Designing a minibinder against a Magnetococcales peroxiredoxin

The surface our binder covers is a patch of helices and neighbouring loops, where exposed proline and leucine side chains lie among polar and positively charged groups. It belongs to a thioredoxin-dependent peroxiredoxin from Magnetococcales.

Here is the target: MLEPGQPIPNLSLPDQQDKQHLLPDLLAAKGAVFYFYPRDNTPGCSLEANDFQTLLPQFTALGVAIVGISKDSIPSHQKFCLKYGLTFTLLSDGNGQACQDFGVWQEKKNYGKVSMGIVRTTFIVGAEGVVQRVYRNVRTNGHAQQVLLDLQKQLSLPL

And here is the starting binder, 78 residues long: QQYSPYSYIYYRILQLRQQLRQQNYSGFASAEAYEGYLYLQLIYAFLRLFPDIDDDEMDAFFEDLEKMDDEELEKAFQ

Backbone model:
């Protein structure tokens, strides 16, 4: 898994409007939050996306972009955005390259079944494209708020 | 009578399906936005009952719930 101090990969992925983005170009003045989620429209993913959208103005005020990534298709992302009024970027990682490079494609155990899937993971990336923090095995309830609080604390402390 | 916490969720999904069938989206940008709103209310209701549930467990429960037709939900609710 990508760790603090490592650069994000120089990948190009399409957003929900079929516009290609190079990942470093998505960084705002103070960086970005890249969050990986398993699948559009599940309860956890819907809650997480809605919470990030609710808090988006505060992330924007910090100069931090929000980017969601899953393996869902561009049309699926577009419907997901319409359903929940999402205005931040959702990237389609259809071939799984971003999931592999970030190291979030892992073995998961659900009801005793073992399968490969996206482990819910959030990366804080600085404006220089370097990972600053990783939230592993995220539980969606309260997650977006915790990320915001951690960034507010981090960016308000001059070093 | 004492009902399981799941009885309330079965009732709420039945209510959601009836509201969607009425096709009254007044105050919403689209049918999809109305569905999203109702679904979020259902998720919040579930999390008030099970605040510490694992997300994969919650997702699996809702996946199974969505496969139940109205008759199955009504029987499970009772």
């Amino acid at each position: 898994m990508l760790e603090p101090g490592q650069p994000i990969p120089n990948l190009s992925l399409p957003d929900q409007q079929d516009k290609q983005h190079l990942l470093p170009d998505l960084l705002a003045a103070k960086g970005a939050v890249f969050y990986f989620y398993p699948r559009d429209n599940t309860p956890g993913c819907s809650l997480e996306a809605n919470d990030f959208q609710t808090l988006l103005p505060q992330f924007t005020a910090l100069g931090v972009a929000i980017v969601g990534i899953s393996k869902d298709s561009i049309p699926s992302h577009q419907k997901f955005c319409l359903k929940y009024g999402l205005t931040f970027t959702l990237l389609s990682d259809g071939n799984g390259q971003a999931c592999q490079d970030f190291g979030v494609w892992q073995e998961k155990k659900n009801y005793g079944k073992v399968s490969m899937g996206i482990v819910r993971t959030t990366f804080i990336v600085g404006a220089e494209g370097v990972v600053q923090r990783v939230y592993r095995n995220v539980r969606t309830n309260g997650h977006a708020q915790q990320v915001l609080l951690d960034l507010q604390k981090q960016l308000s402390l001059p070093l | 009578q004492q009902y399981s916490p799941y009885s309330y969720i079965y009732y709420r999904i039945l209510q959601l399906r009836q509201q969607l069938r009425q096709q009254n989206y007044s105050g919403f940008a689209s049918a999809e936005a109305y569905e999203g709103y109702l679904y979020l209310q259902l998720i919040y209701a579930f999390l008030r009952l099970f605040p510490d549930i694992d997300d994969d467990e919650m997702d699996a429960f809702f996946e199974d719930l969505e496969k139940m037709d109205d008759e199955e939900l009504e029987k499970a609710f009772q």

At the outset, the binder's second helix lies against the target's Pro43, Leu47, Asn50, Lys83 and Tyr84. Its third helix also meets Pro43 and reaches target loops around Arg120 and Thr140. Every structure and outcome here is computed rather than measured, and each effect comes from comparing predicted interfaces.

We begin with tyrosine in place of Leu40 and histidine in place of Phe61. Should these be adopted, the target is predicted to be held more weakly. Leucine, on the second helix, rests against the target's Asn50 and Tyr84; tyrosine gives up Tyr84 for the target's Leu47 and a hydrogen bond to Asp51. Position 61 only grazes the target either way, so a poorer fit at 40 is plausible but unproven.

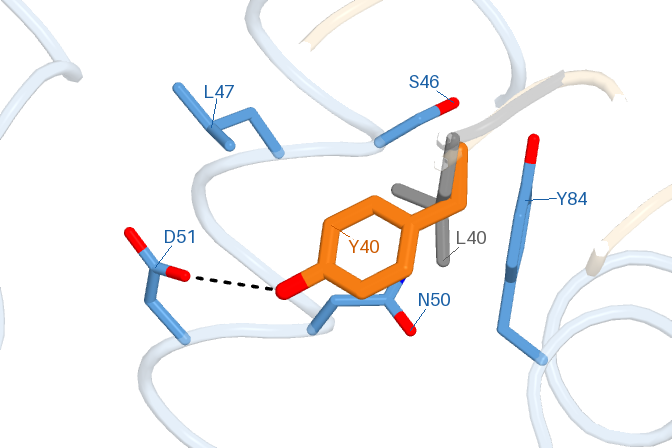
Tyrosine (orange) in place of Leu40 (gray), with target residues including Asn50, Asp51 and Tyr84 in blue. Dashes in these pictures mark polar contacts in a single prediction; the text counts only contacts that most of the models share.

With glutamine in place of Glu32 and valine in place of Asp56, the binder likely ranks alongside the starting design, which we keep. Valine forfeits a salt bridge to the target's Lys108, suggesting that this charge pair is dispensable.

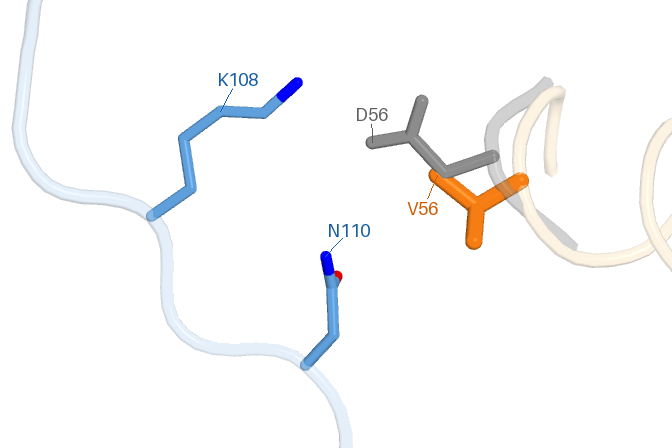
Valine in place of Asp56, near the target's Lys108 and Asn110.

In terms of predicted binding, serine in place of Asp59 with lysine in place of Glu63 is an improvement, and both third-helix edits go forward. The contacts do not explain it. Serine loses hydrogen bonds to the target's Thr42 and Gly44 and a salt bridge to Arg120, while lysine finds no lasting partner.

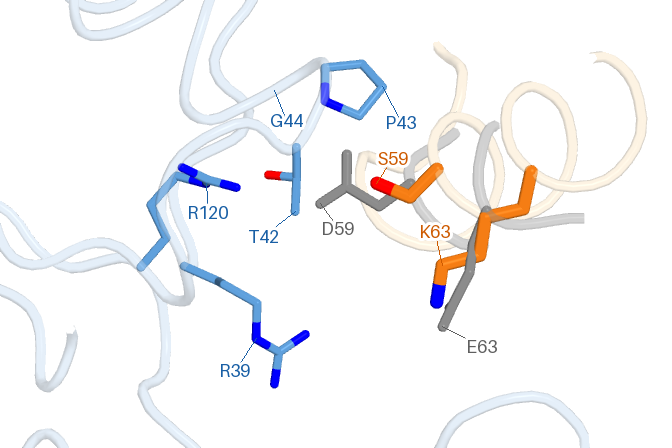
Serine in place of Asp59 and lysine in place of Glu63, with the target's Arg39, Thr42, Gly44 and Arg120.

Following the next edit, serine in place of Ala33, the modelled complex shows essentially unchanged binding. Either small side chain only brushes the target's Leu82 and Lys83. Alanine stays.

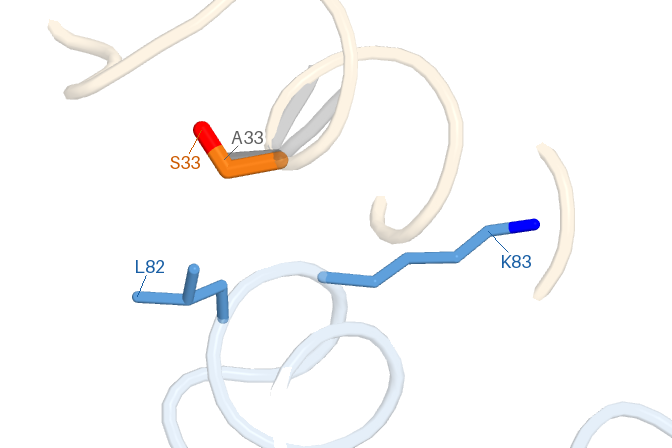
Serine in place of Ala33, near the target's Leu82 and Lys83.

Putting isoleucine in place of Tyr39 and methionine in place of Phe62 is expected to make binding weaker. Both aromatic rings lie against the target's Pro43. Methionine keeps that contact and isoleucine does not, so the proline may be less well covered. We keep neither edit.

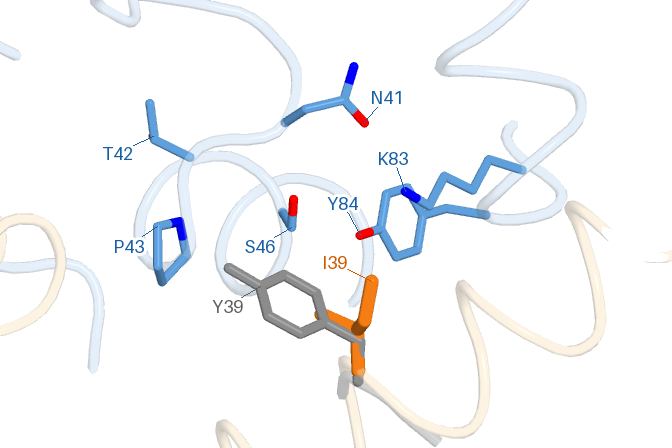
Isoleucine in place of Tyr39, with the target's Pro43, Lys83 and Tyr84.

Should we adopt asparagine in place of Asp52, the target is predicted to be held about as tightly. This loop residue loses its backbone hydrogen bond to the target's Arg139, apparently at little cost. Aspartate remains.

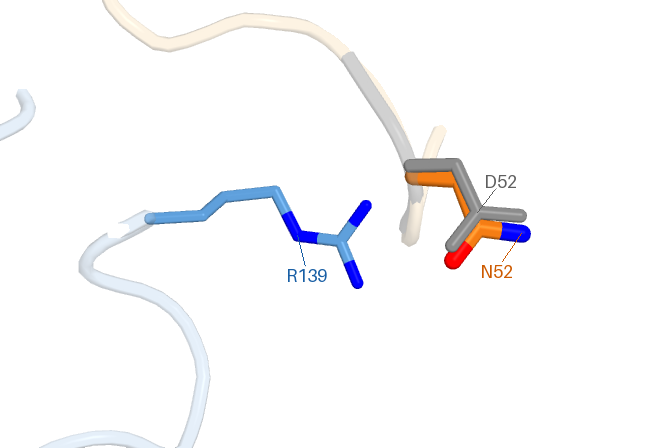
Asparagine in place of Asp52, beside the target's Arg139.

With glutamine in place of Leu40 and phenylalanine in place of Met58, the mutant likely ranks far below the best design so far. It cannot be placed reliably on the target, so we have no new contacts to read. Polarity at 40, or a rigid ring where methionine meets the target's Pro43, could be responsible.

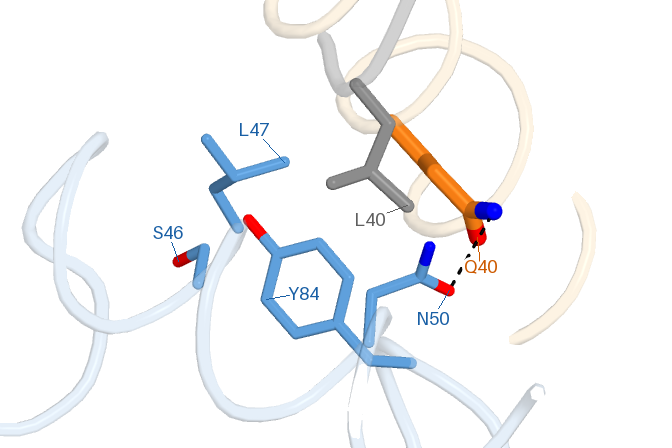
Glutamine in place of Leu40, with the target's Asn50 and Tyr84.

For computed binding, isoleucine in place of Leu40 with aspartate in place of Ser59 is a step forward, and we keep both. Isoleucine retains the target's Asn50 and Tyr84 and adds Ser46, perhaps because its branching fits better. The restored aspartate meets the target's Pro43 and hydrogen bonds to the Gly44 backbone. We cannot divide the credit.

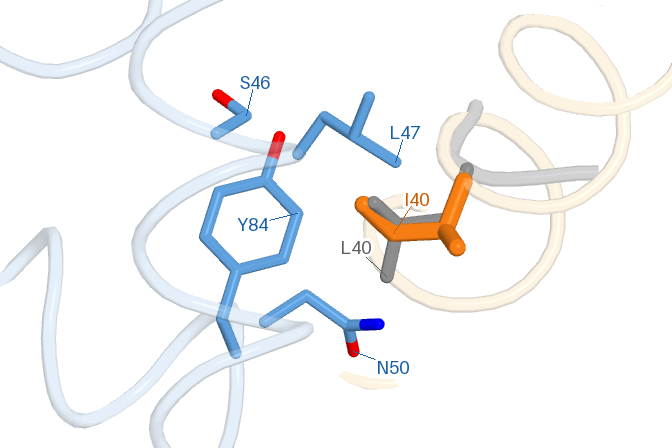
Isoleucine in place of Leu40, with the target's Ser46, Asn50 and Tyr84.

After we put arginine in place of Tyr39, the complex shows improved predicted binding, and this becomes the best design so far. Tyrosine leans on the target's Pro43, whereas arginine hydrogen bonds to its Ser46, Tyr84 and Asn41 backbone. A long side chain with several donors seems to suit this polar cluster, despite the positive charge of the target's Lys83 nearby.

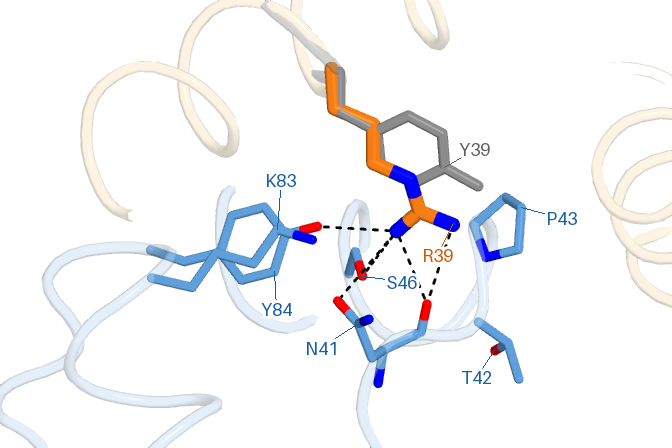
Arginine in place of Tyr39, with the target's Asn41, Ser46, Lys83 and Tyr84.

Introducing valine in place of Ile43 and glycine in place of Pro51 is expected to make binding far weaker. Valine still touches the target's Pro43 and Leu47, but glycine loses a backbone hydrogen bond to its Asn141, and the hydrogen bonds of the binder's Arg39 disappear. A smaller side chain, a looser loop, or both may unsettle the second helix.

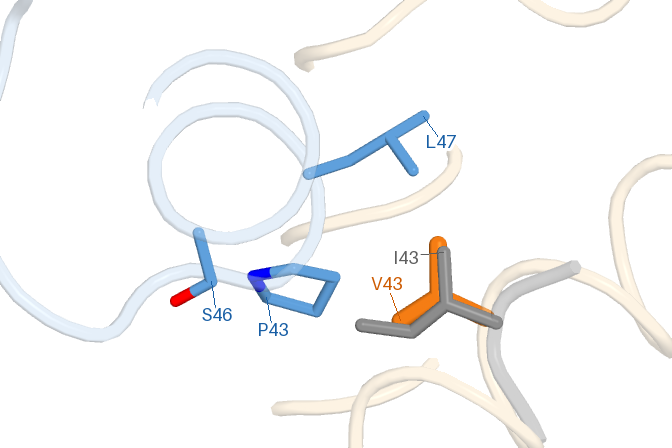
Valine in place of Ile43, with the target's Pro43, Ser46 and Leu47.

Should glutamate go in place of Tyr44, the predicted hold on the target is about the same. Tyrosine contacts the target's Leu47 and hydrogen bonds to Asn50 and Asp51; glutamate loses all this and brings like charge near Asp51. The contacts leave this tolerance unexplained, and tyrosine stays.

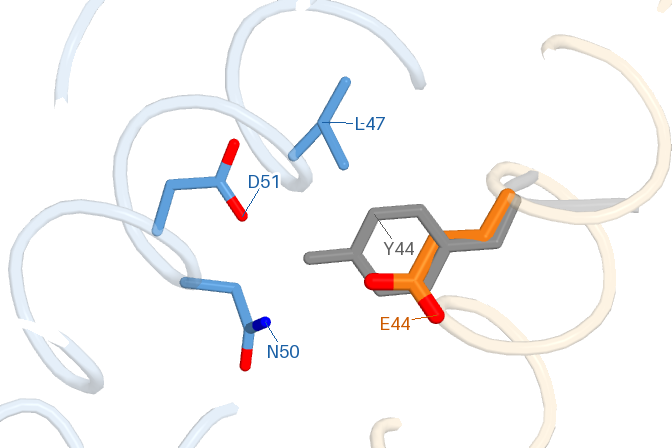
Glutamate in place of Tyr44, with the target's Leu47, Asn50 and Asp51.

With tyrosine in place of Glu32 and histidine in place of Arg39, the binder likely ranks below the best design so far. Tyrosine extends its contact from the target's Lys83 to Lys79 and Leu82, and histidine hydrogen bonds to Lys83. Those gains apparently fail to replace arginine's hydrogen bonds.

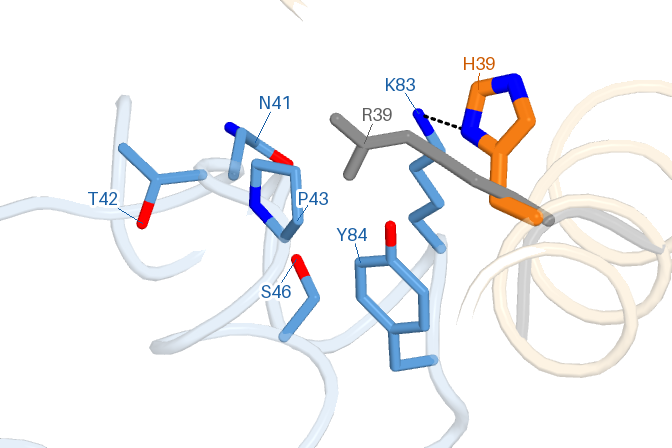
Histidine in place of Arg39, with the target's Asn41, Ser46, Lys83 and Tyr84.

In terms of predicted binding, methionine in place of Phe62, now alone, is a step backward. It still touches the target's Pro43, but contacts elsewhere with the target's Leu47, Asn50 and Asn141 are lost. The ring may help seat the binder as a whole.

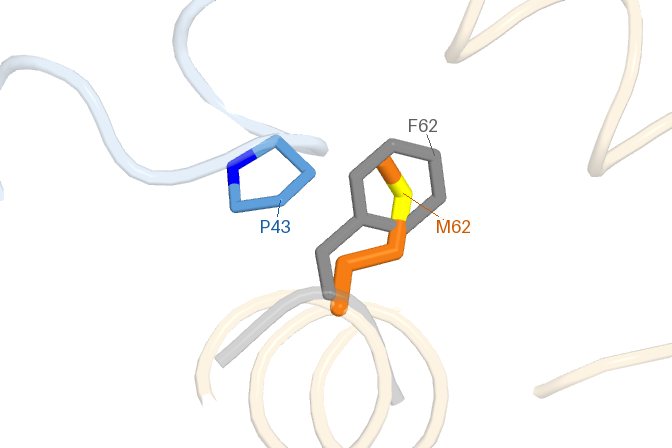
Methionine in place of Phe62, beside the target's Pro43.

Following a pair of edits, tyrosine in place of Arg39 and asparagine in place of Ile40, modelled binding is greatly impaired. Asparagine hydrogen bonds to the target's Asn50 but loses Ser46, and tyrosine merely skims Tyr84. Losing arginine probably explains part of the drop, and polarity at 40 may add to it.

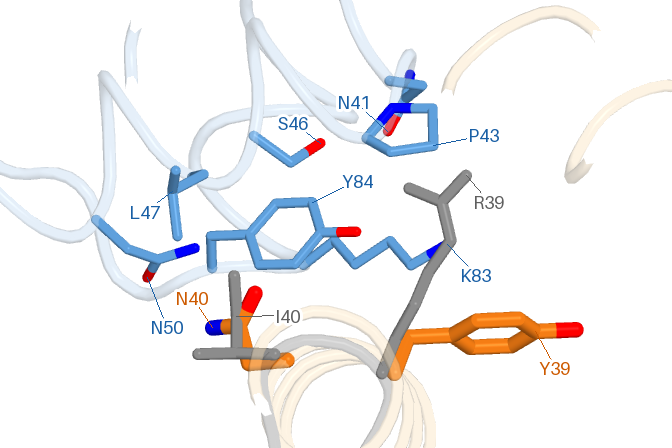
Tyrosine in place of Arg39 and asparagine in place of Ile40, with the target's Ser46, Asn50 and Tyr84.

Putting serine in place of Asp55 is expected to weaken binding. At this third-helix position, serine preserves the hydrogen bonds to the target's Thr140 but loses the salt bridge to Arg120 and contact with Arg139. The charge seems to matter here specifically, since the binder's Asp56 picks up a bridge to Arg120 without making good the loss.

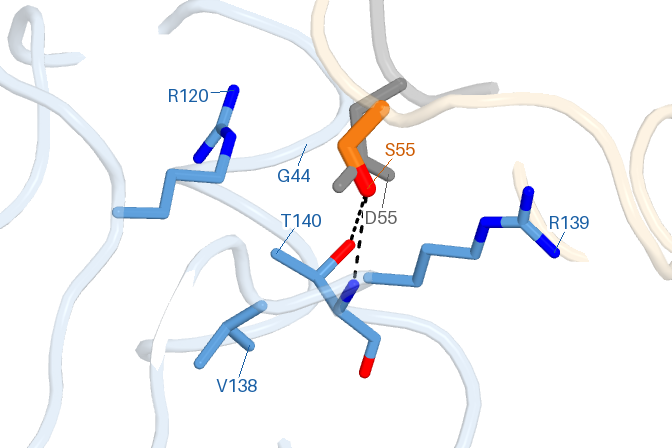
Serine in place of Asp55, with the target's Arg120, Arg139 and Thr140.

Should we take isoleucine in place of Arg39 and glutamine in place of Phe62, the target is predicted to be held far more weakly. Isoleucine's side chain cannot make arginine's hydrogen bonds, and glutamine sets a polar group against the target's nonpolar Pro43. Both plausibly contribute.

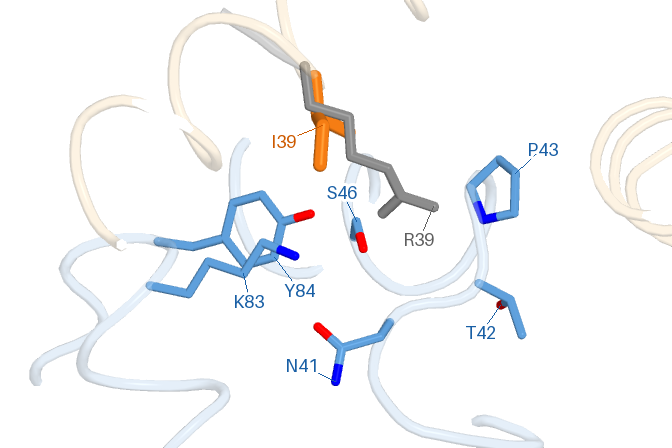
Isoleucine in place of Arg39, with the target's Asn41, Ser46 and Tyr84.

With serine in place of Met58 and tyrosine in place of Phe62, the mutant likely falls far below the best design so far. Serine no longer reaches the target's Pro43, though tyrosine still does. Lost nonpolar cover is a reasonable explanation, but the ring's added hydroxyl could also matter.

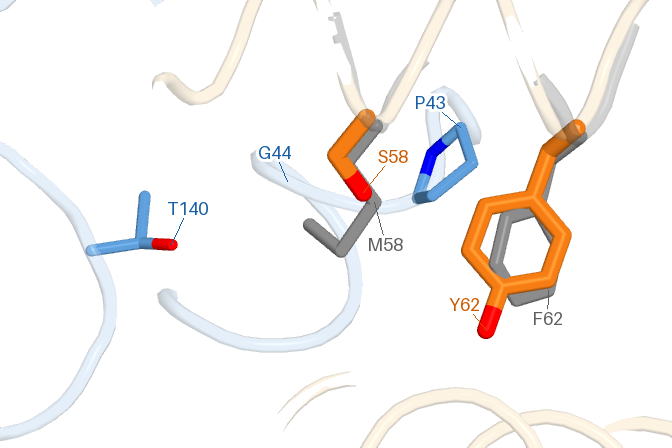
Serine in place of Met58 and tyrosine in place of Phe62, with the target's Pro43, Gly44 and Thr140.

For computed binding, methionine in place of the binder's Leu47 is a setback. Both side chains reach from the second helix to the target's own Leu47 and Asn141, so the contacts offer no clear reason.

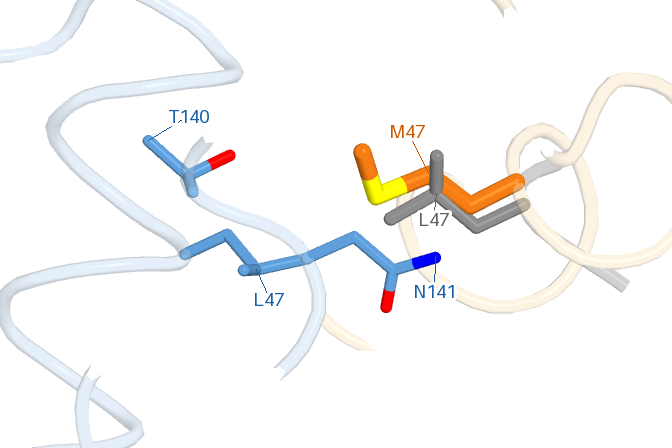
Methionine in place of the binder's Leu47, with the target's Leu47, Thr140 and Asn141.

After threonine goes in place of both Arg39 and Ile43, the complex shows impaired predicted binding. The binder's Thr39 only grazes the target's Tyr84, apparently too short to reach arginine's partners. Its Thr43 still meets the target's Pro43 and Leu47, though with a less hydrophobic side chain. Neither edit is kept.

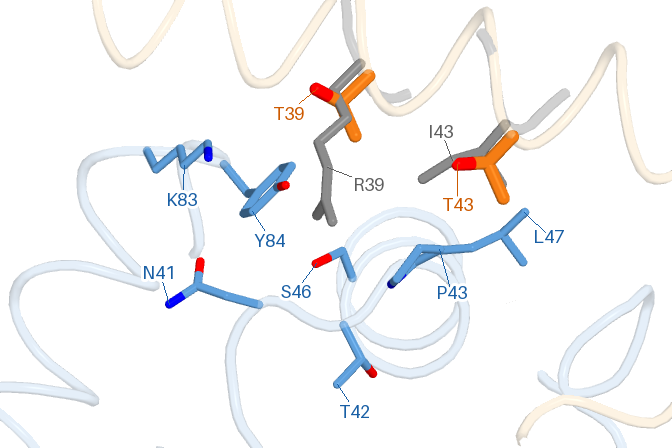
Threonine in place of both Arg39 and Ile43, with the target's Pro43, Ser46, Leu47 and Tyr84.

The best design overall carries arginine in place of Tyr39, isoleucine in place of Leu40 and lysine in place of Glu63, with position 59 back at aspartate. Its interface is confidently modelled, and its predicted binding is far better than at the start.

Here is its sequence: QQYSPYSYIYYRILQLRQQLRQQNYSGFASAEAYEGYLRIQLIYAFLRLFPDIDDDEMDAFFKDLEKMDDEELEKAFQ

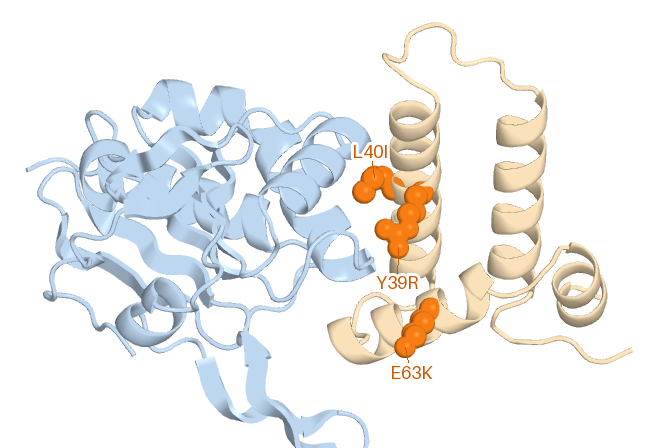
The final complex, with the target pale blue, the binder pale orange and side chains that differ from the start as orange spheres.

So what does this target want? The predictions favor nonpolar cover over its Pro43 and Leu47, supplied by the binder's Ile43, Leu47, Met58 and Phe62, with Ile40 alongside. Single edits support leucine at 47 and phenylalanine at 62 over methionine, while the case for the others rests on paired edits. Around that core, they favor arginine at binder position 39, hydrogen bonding to the target's Asn41, Ser46 and Tyr84, and aspartate at 55, pairing with the target's Arg120.

Binder positions 32, 33, 44, 52 and 56 tolerate the substitutions tried. The things to avoid, as far as the predictions go, are shorter side chains at 39, losing the charge at 55 and, less certainly, glycine at 51 or small or polar replacements in the nonpolar core.